# Reading a nanobody interface, mutation by mutation

The starting design is a 116-residue nanobody directed at a cysteine-rich CPCC domain-containing protein from Paenibacillaceae.

Target: MGYICPVCGYDELEKQPYDEKGNESFEICVCCSFEFGVDDMLYTFETYRMEWLSNGAKWLFDTRRSGNWNADEQLKNIDRIKPMYIPYHRPPKP

Starting design: EVQLVESGGGQVETGGSLRLSCQASGSISIFRTLAWFRQRPGKEREFVATIDTRDGSTTYGSSVKGRFTISRDNAKSTVYLQMNSLKPEDTAVYYCYAKYLPLRSWGQGTQVTVSS

Modelled complex:
């Protein structure tokens, strides 16, 4: 079991998106394509998630999607992320 | 898919102005978000400006607010960054960024050098 994407709930990320100090990993989620350290400057997790869902919840790398995959079930994984790994500095206050 | 190419960089004196352009190989109206980032020598890439294509709202990094303006021209498939009152601290490679979920594009960058 890998790390959980705070945007879409994909649960096999290779790196923690943000450490407990809020440092970005610069990893790209293979599902929703959110880049931690770039897209968080442009979107909240919630606004990106809504846009991703409205576009059909498409995978960046579709070959990684299981045949029975369901976005609503995947989103439930977000509740399992410990708060210390979600930075308080929401997207961006320039 | 869509390629972004920046231009308009160069050398300019402190207090001067430059206008950067980012030409897209296709329509920029398909992107939800258009943005500029920069990378100063020895630093990580940092946010400069963004424009939301649906409502036209803009947001700027604190170090450039009031001096830089992001804009676009859909007919020319171009994003602009007007940079006024330039300072030596603005010396960086400037990158254009566009997001169309799940797709994203980065330009290859254009150098801006602000001399004392």
């Amino acid at each position: 079991m890998g790390y959980i994407c705070p945007v879409c709930g994909y649960d096999e990320l290779e790196k923690q998106p943000y450490d407990e100090k809020g440092n970005e990993s610069f990893e790209i989620c293979v599902c929703c394509s959110f880049e931690f350290g770039v897209d968080d400057m442009l979107y909240t997790f919630e606004t990106y998630r809504m846009e991703w869902l409205s576009n059909g919840a498409k995978w960046l790398f579709d070959t990684r999607r299981s045949g029975n995959w369901n976005a609503d079930e995947q989103l439930k994984n977000i509740d399992r992320i410990k708060p210390m790994y979600i930075p308080y500095h929401r997207p961006p206050k320039p | 898919e869509v390629q972004l190419v920046e231009s308009g960089g160069g050398q300019v004196e402190t207090g001067g102005s430059l206008r950067l352009s980012c030409q897209a190989s296709g329509s920029i109206s398909i992107f939800r978000t258009l943005a500029w980032f920069r990378q100063r020598p020895g630093k990580e890439r940092e946010f400069v400006a963004t424009i939301d294509t649906r409502d036209g709202s803009t947001t700027y990094g604190s170090s450039v607010k009031g001096r830089f303006t992001i804009s676009r021209d859909n007919a020319k498939s171009t994003v602009y960054l007007q940079m006024n009152s330039l300072k030596p601290e603005d010396t960086a490679v400037y990158y254009c960024y566009a997001k169309y979920l799940p797709l994203r594009s980065w330009g290859q960058g254009t150098q801006v050098t602000v001399s004392s």

All structures and binding effects here come from computation, not experiment. Numbering runs sequentially along each chain, without an antibody scheme.

The nanobody's framework, with parts of CDR1 and CDR2, covers the target's V38, M41, L42 and Y43. CDR3 reaches from that patch across acidic E35 and D39 to a helix bearing Y48, E51 and W52, and a loop bearing K58, W59 and L60. Each round mutates the parent sequence, meaning the best design so far.

## Round 1

The mutation is Y to P at position 97, in CDR3. Y97 lies against target V38 and L42 and hydrogen-bonds to D39. Is binding preserved?

Prediction: No, it is greatly reduced. No reliable pose emerges. Proline lacks tyrosine's ring and hydroxyl, and may also distort the backbone.

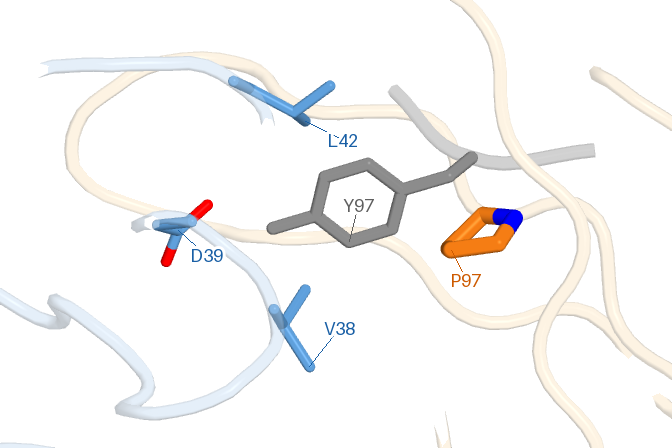
Y to P at position 97 near target V38, D39 and L42, with the old side chain gray, the new one orange and target residues blue. Throughout, dashed lines are the polar contacts of just the one model drawn; the text follows the consensus of the predictions, so the two can differ.

## Round 2

Next is P to D at position 102, in CDR3. P102 rests on target K58, W59 and L60, and its backbone hydrogen-bonds to S33. Does the variant outperform its parent?

Prediction: Yes, it does, and becomes the parent sequence. D102 only grazes S33 and L60, but binder Y100 gains hydrogen bonds to target E51 and N55. Removing proline may let the loop settle differently.

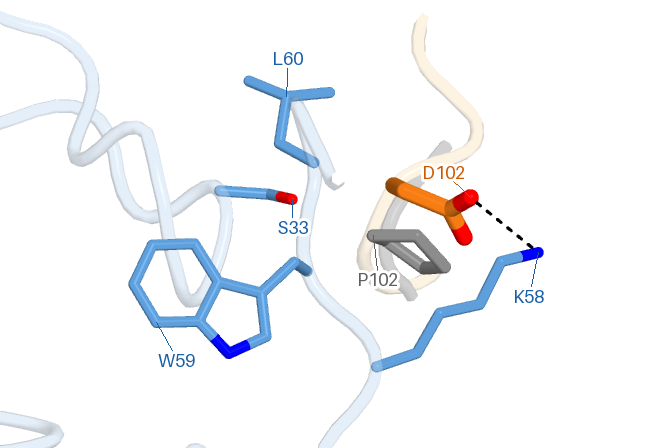
P to D at position 102, near target S33, K58, W59 and L60.

## Round 3

This round combines R to K at position 54, in CDR2, with L to S at position 101, in CDR3. R54 forms a salt bridge with target E51; L101 lies along Y48, E51, W52 and N55. Does the pair weaken the interaction?

Prediction: Yes, severely. The binder's placement becomes uncertain. Losing leucine's greasy contact with the helix is a plausible cause, but the mutations cannot be separated.

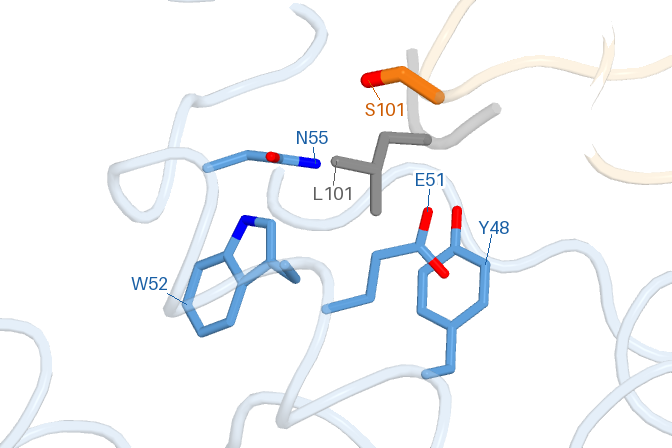
L to S at position 101, near target Y48, E51, W52 and N55.

## Round 4

The mutation is K to Y at position 99, in CDR3. K99 forms a salt bridge with target D39, hydrogen-bonds to the S33 backbone and touches Y43 and Y48. Is the variant worth pursuing?

Prediction: No, it binds far worse. The model finds no convincing arrangement. A rigid, uncharged ring probably substitutes poorly for a flexible chain reaching toward an acid.

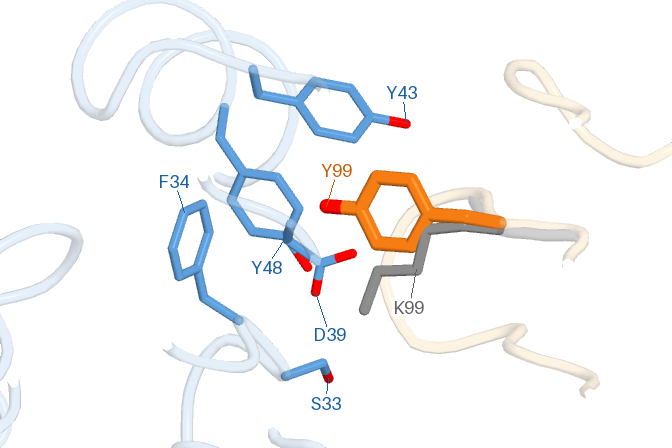
K to Y at position 99, overlaid on the parent's pose near target S33, D39, Y43 and Y48.

## Round 5

Here the mutation is R to K at position 104, in CDR3. R104 pairs with target E35 in a salt bridge. Is binding preserved?

Prediction: No, it is reduced. K104 still makes the salt bridge, so the contacts do not explain the loss. Arginine's broader charged group may fit better.

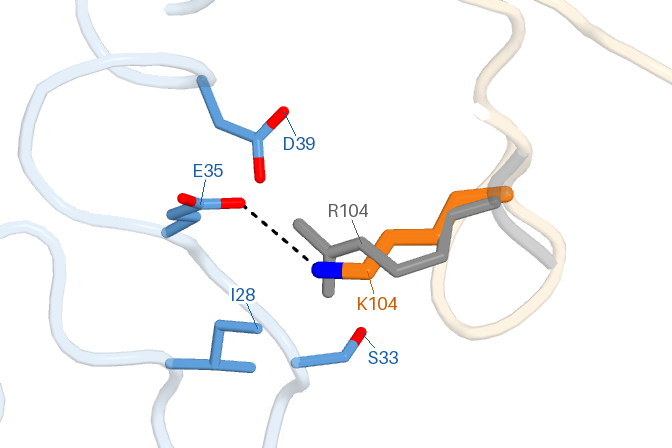
R to K at position 104, near target I28, S33, E35 and D39.

## Round 6

Consider T to V at position 50, in CDR2, where threonine touches target L42. Does the variant outperform its parent?

Prediction: No, it underperforms. V50 also touches L42, leaving no clear explanation. Swapping a hydroxyl for a methyl is not automatically helpful beside a hydrophobic residue.

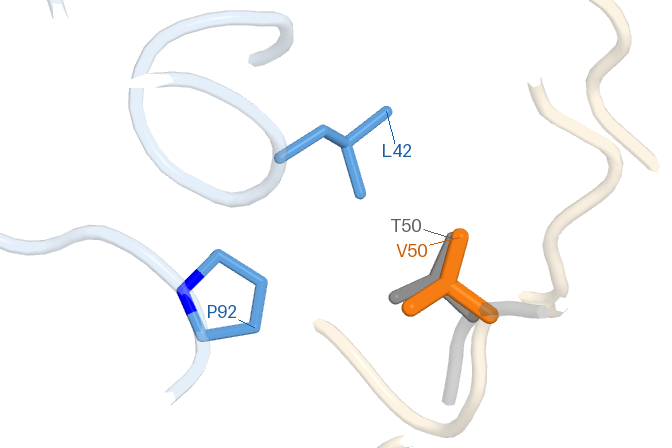
T to V at position 50, near target L42 and P92.

## Round 7

The mutation is K to R at position 99, replacing the lysine that engages target D39, S33, Y43 and Y48. Does it weaken the interaction?

Prediction: Yes, sharply. R99 keeps the D39 salt bridge and adds hydrogen bonds to S33 and Y48, yet binder L101 loses contact with target Y48. The larger group may crowd its neighbours; positive charge alone seems insufficient.

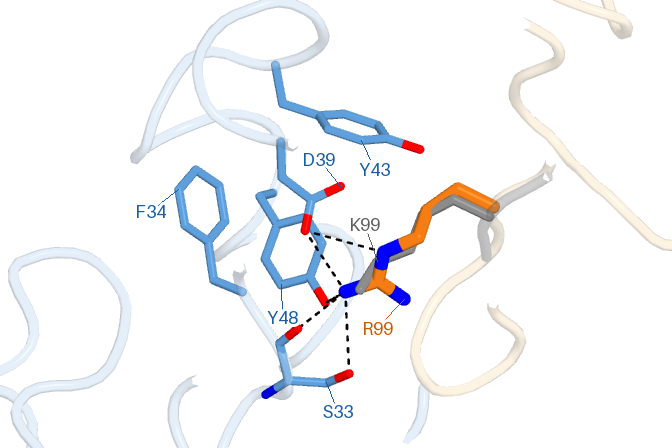
K to R at position 99, near target S33, D39, Y43 and Y48.

## Round 8

Next is Y to W at position 97, where tyrosine contacts target V38, L42 and D39. Is the variant worth pursuing?

Prediction: No, it binds much worse. W97 retains only V38, and the binder shifts, separating its F37 from target L42 and its R104 from E35. Tryptophan is probably too bulky, and it lacks the hydroxyl that reached D39.

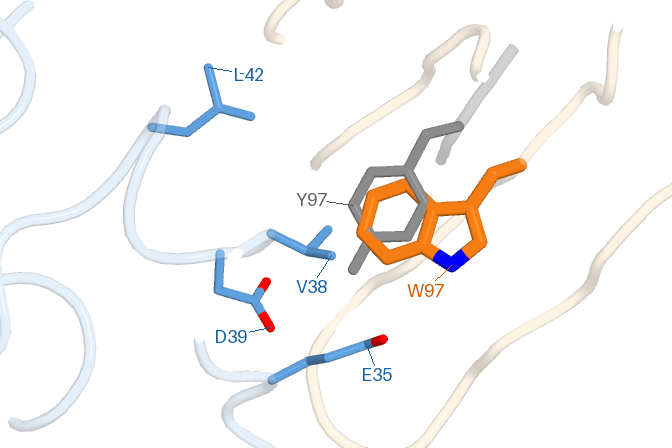
Y to W at position 97, near target E35, V38, D39 and L42.

## Round 9

This round pairs L to Q at position 101 with R to Q at position 104. L101 rests on the target's Y48 helix, and R104 pairs with E35. Is binding preserved?

Prediction: No, it falls steeply. No dependable complex forms in the model. A hydrophobic side chain and a charge disappear together, and either could be responsible.

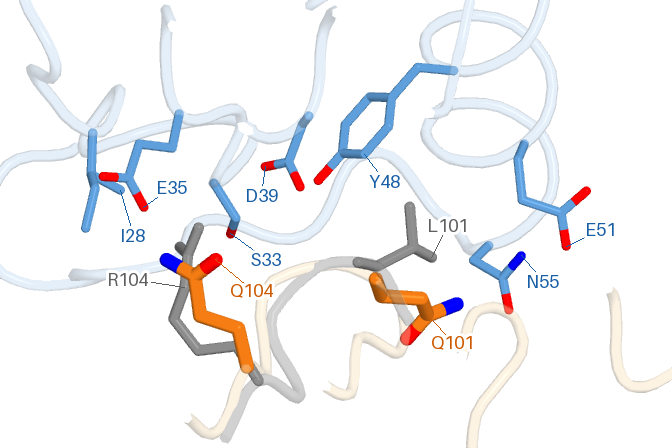
L to Q at position 101 and R to Q at position 104, overlaid on the parent's pose near target E35, D39, Y48 and E51.

## Round 10

The mutation is K to A at position 99, shortening the side chain that reaches target D39 and S33. Does the variant outperform its parent?

Prediction: No, it underperforms badly. The pose is unresolved. Alanine likely leaves a gap and offers D39 no countercharge.

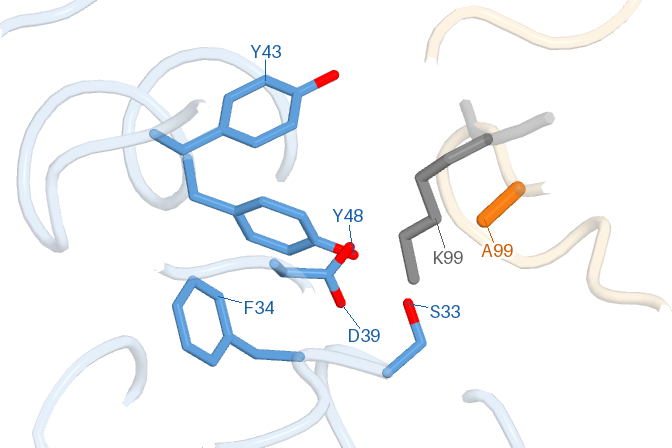
K to A at position 99, near target S33, D39, Y43 and Y48.

## Round 11

Consider L to D at position 101, where leucine meets target Y48, E51, W52 and N55. Does it weaken the interaction?

Prediction: Yes, drastically. The binder cannot be placed with confidence. Aspartate would set a charge against aromatic rings and beside acidic E51, both probably costly.

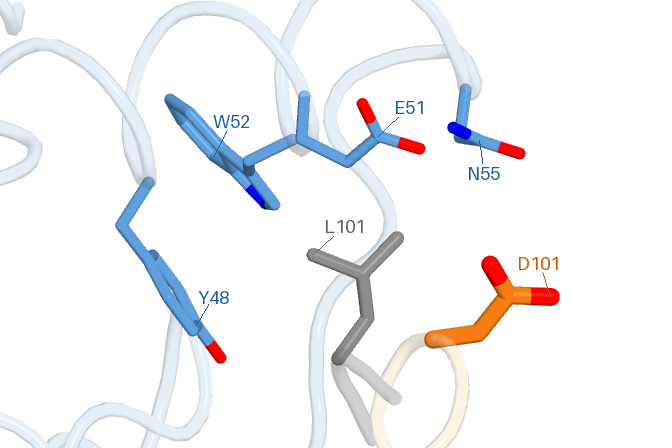
L to D at position 101, overlaid on the parent's pose near target Y48, E51, W52 and N55.

## Round 12

This round combines Y to S at position 100 with L to I at position 101, both in CDR3. Y100 hydrogen-bonds to target E51 and N55, while L101 packs along the same helix. Is the variant worth pursuing?

Prediction: No, it binds worse. S100 merely brushes Y43, and I101 keeps Y48, E51 and W52 but loses N55. Binder K99 also loses its salt bridge to target D39, suggesting a disturbed loop. Neither mutation can be blamed individually.

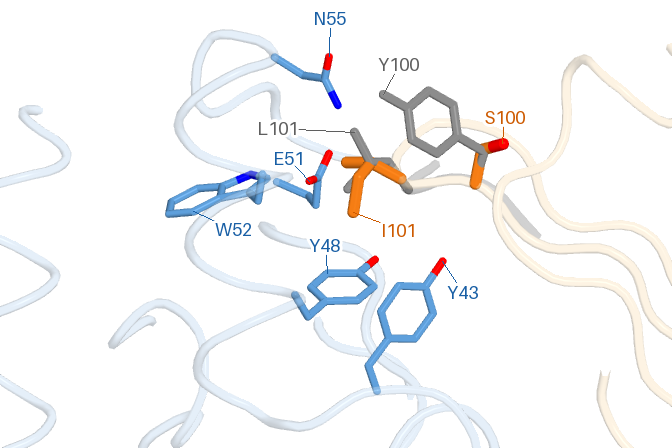
Y to S at position 100 and L to I at position 101, near target Y43, Y48, E51, W52 and N55.

## Round 13

The mutation is D to L at position 102, where aspartate lightly touches target S33 and L60. Is binding preserved?

Prediction: Preserved and improved, so this becomes the parent sequence. L102 settles against K58, W59 and L60, and the backbone of binder L101 gains hydrogen bonds to target S33 and Y48. Leucine may recover the packing proline offered without its backbone constraint.

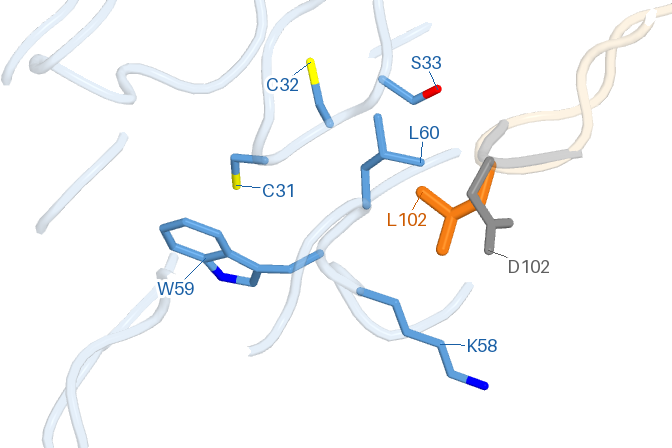
D to L at position 102, near target S33, K58, W59 and L60.

## Round 14

Next is Y to H at position 97, where tyrosine still spans target V38, L42 and D39. Does the variant outperform its parent?

Prediction: No, it underperforms. H97 keeps V38 but hydrogen-bonds to E35 instead of D39. The binder moves, and its T33 loses a hydrogen bond to target Y43. Histidine seems too short to reproduce tyrosine's fit.

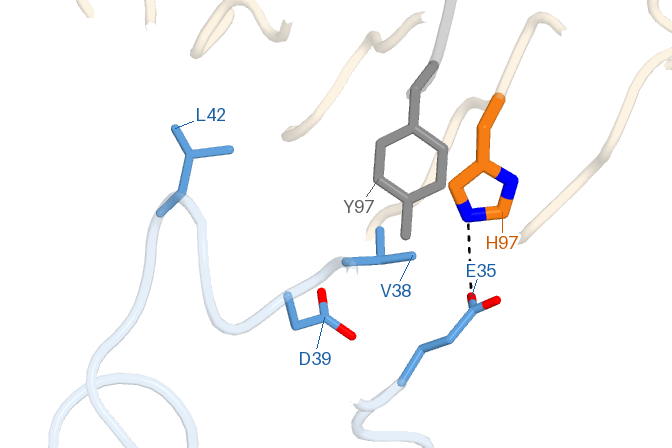
Y to H at position 97, near target E35, V38, D39 and L42.

## Round 15

The mutation is K to F at position 99. In this parent, lysine pairs with target D39, hydrogen-bonds to S33 and touches Y48. Does it weaken the interaction?

Prediction: Yes, it does. F99 lies against D39, Y43 and Y48, but the salt bridge and hydrogen bonds vanish. Packing apparently cannot replace lysine's combination of shape and charge.

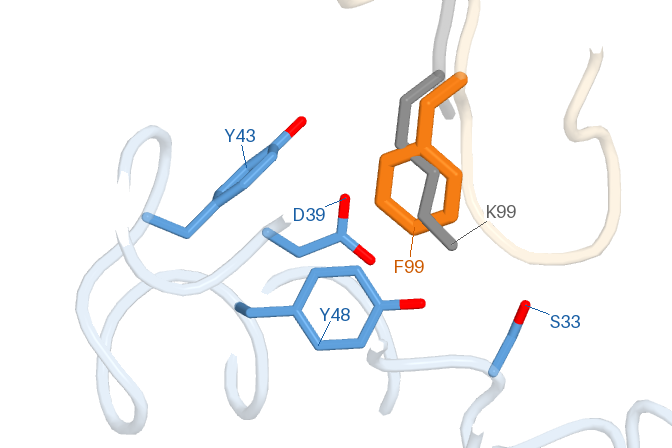
K to F at position 99, near target S33, D39, Y43 and Y48.

## Round 16

Consider L to F at position 101. Leucine contacts target Y48, E51, W52 and N55, with backbone hydrogen bonds to S33 and Y48. Is the variant worth pursuing?

Prediction: No, it binds far worse. F101 touches the same helix residues but loses those backbone bonds, while binder R54 and Y100 let go of target E51. The larger ring may push the loops out of position.

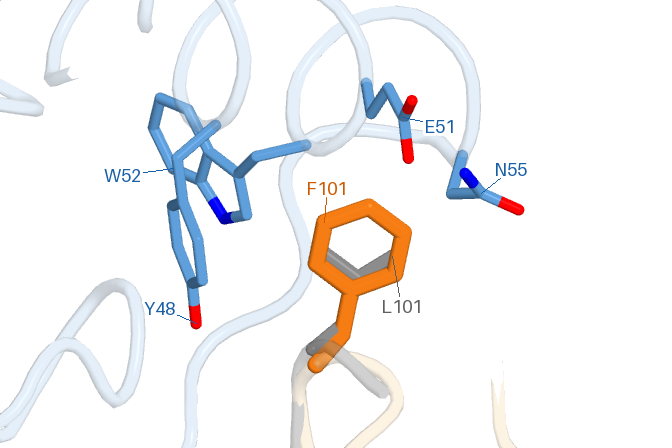
L to F at position 101, near target Y48, E51, W52 and N55.

## Round 17

This round pairs T to F at position 33, in CDR1, with Y to G at position 100. T33 touches target L42 and hydrogen-bonds to Y43; Y100 hydrogen-bonds to E51 and N55. Is binding preserved?

Prediction: Preserved and improved, and both mutations join the parent sequence. F33 packs against L42 and Y43, binder R32 gains contact with Y43, and G100 only skims Y43 and Y48. Extra aromatic packing, a more flexible loop or both could outweigh the lost hydrogen bonds.

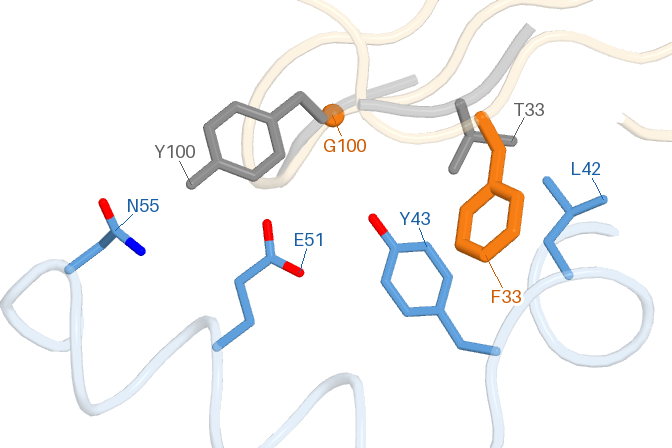
T to F at position 33 and Y to G at position 100, near target L42, Y43, E51 and N55.

## Round 18

The mutation is L to R at position 102, where leucine rests on target K58, W59 and L60. Does the variant outperform its parent?

Prediction: No, they perform alike, and the parent stays. R102 keeps only K58, bringing like charges close together. The contacts do not explain this tolerance.

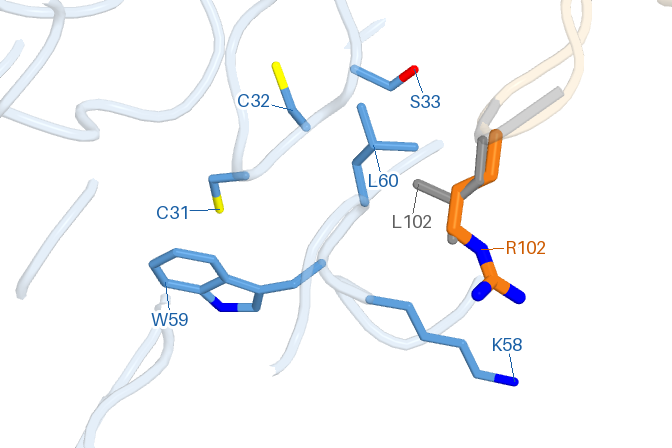
L to R at position 102, near target S33, K58, W59 and L60.

## What this target wants

The best design comes from round 17 and carries F33, G100 and L102. It is predicted to bind far better than the start, with a confidently modelled interface.

Final design: EVQLVESGGGQVETGGSLRLSCQASGSISIFRFLAWFRQRPGKEREFVATIDTRDGSTTYGSSVKGRFTISRDNAKSTVYLQMNSLKPEDTAVYYCYAKGLLLRSWGQGTQVTVSS

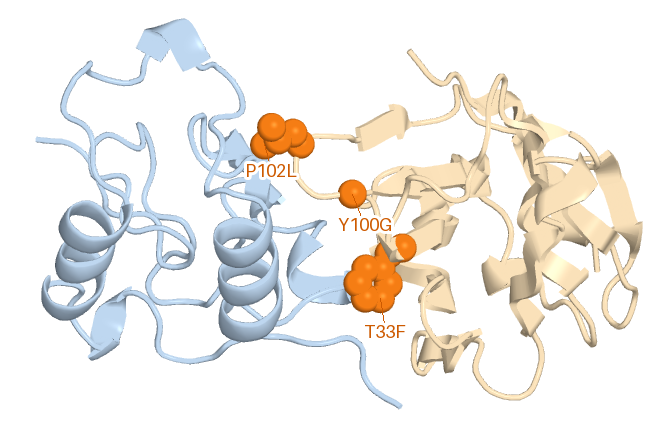
The final complex, with the target pale blue, the binder pale orange and side chains that differ from the start as orange spheres.

The predictions favor aromatic cover for target V38, M41, L42 and Y43, supplied by binder F33, F37, F47, Y97 and W106. Position 97 prefers tyrosine, which packs while hydrogen-bonding to D39. Position 50 prefers threonine to valine.

They also favor well-fitted basic side chains near the target's acids: K99 beside D39, R104 pairing with E35 and D39, and R32 and R54 pairing with E51. Lysine beats every alternative tried at 99, although in the final model it packs against D39 and hydrogen-bonds to Y48 without a salt bridge.

Against the Y48 helix, the predictions favor leucine at 101, and argue against an acid or a bulky ring there. Position 102 is more forgiving: leucine and arginine do about equally well, and proline is the weakest choice tried. F33 and G100 are supported only as a pair. Above all, avoid assuming that similar residues are interchangeable, since exchanging lysine and arginine lowers predicted binding at both 99 and 104.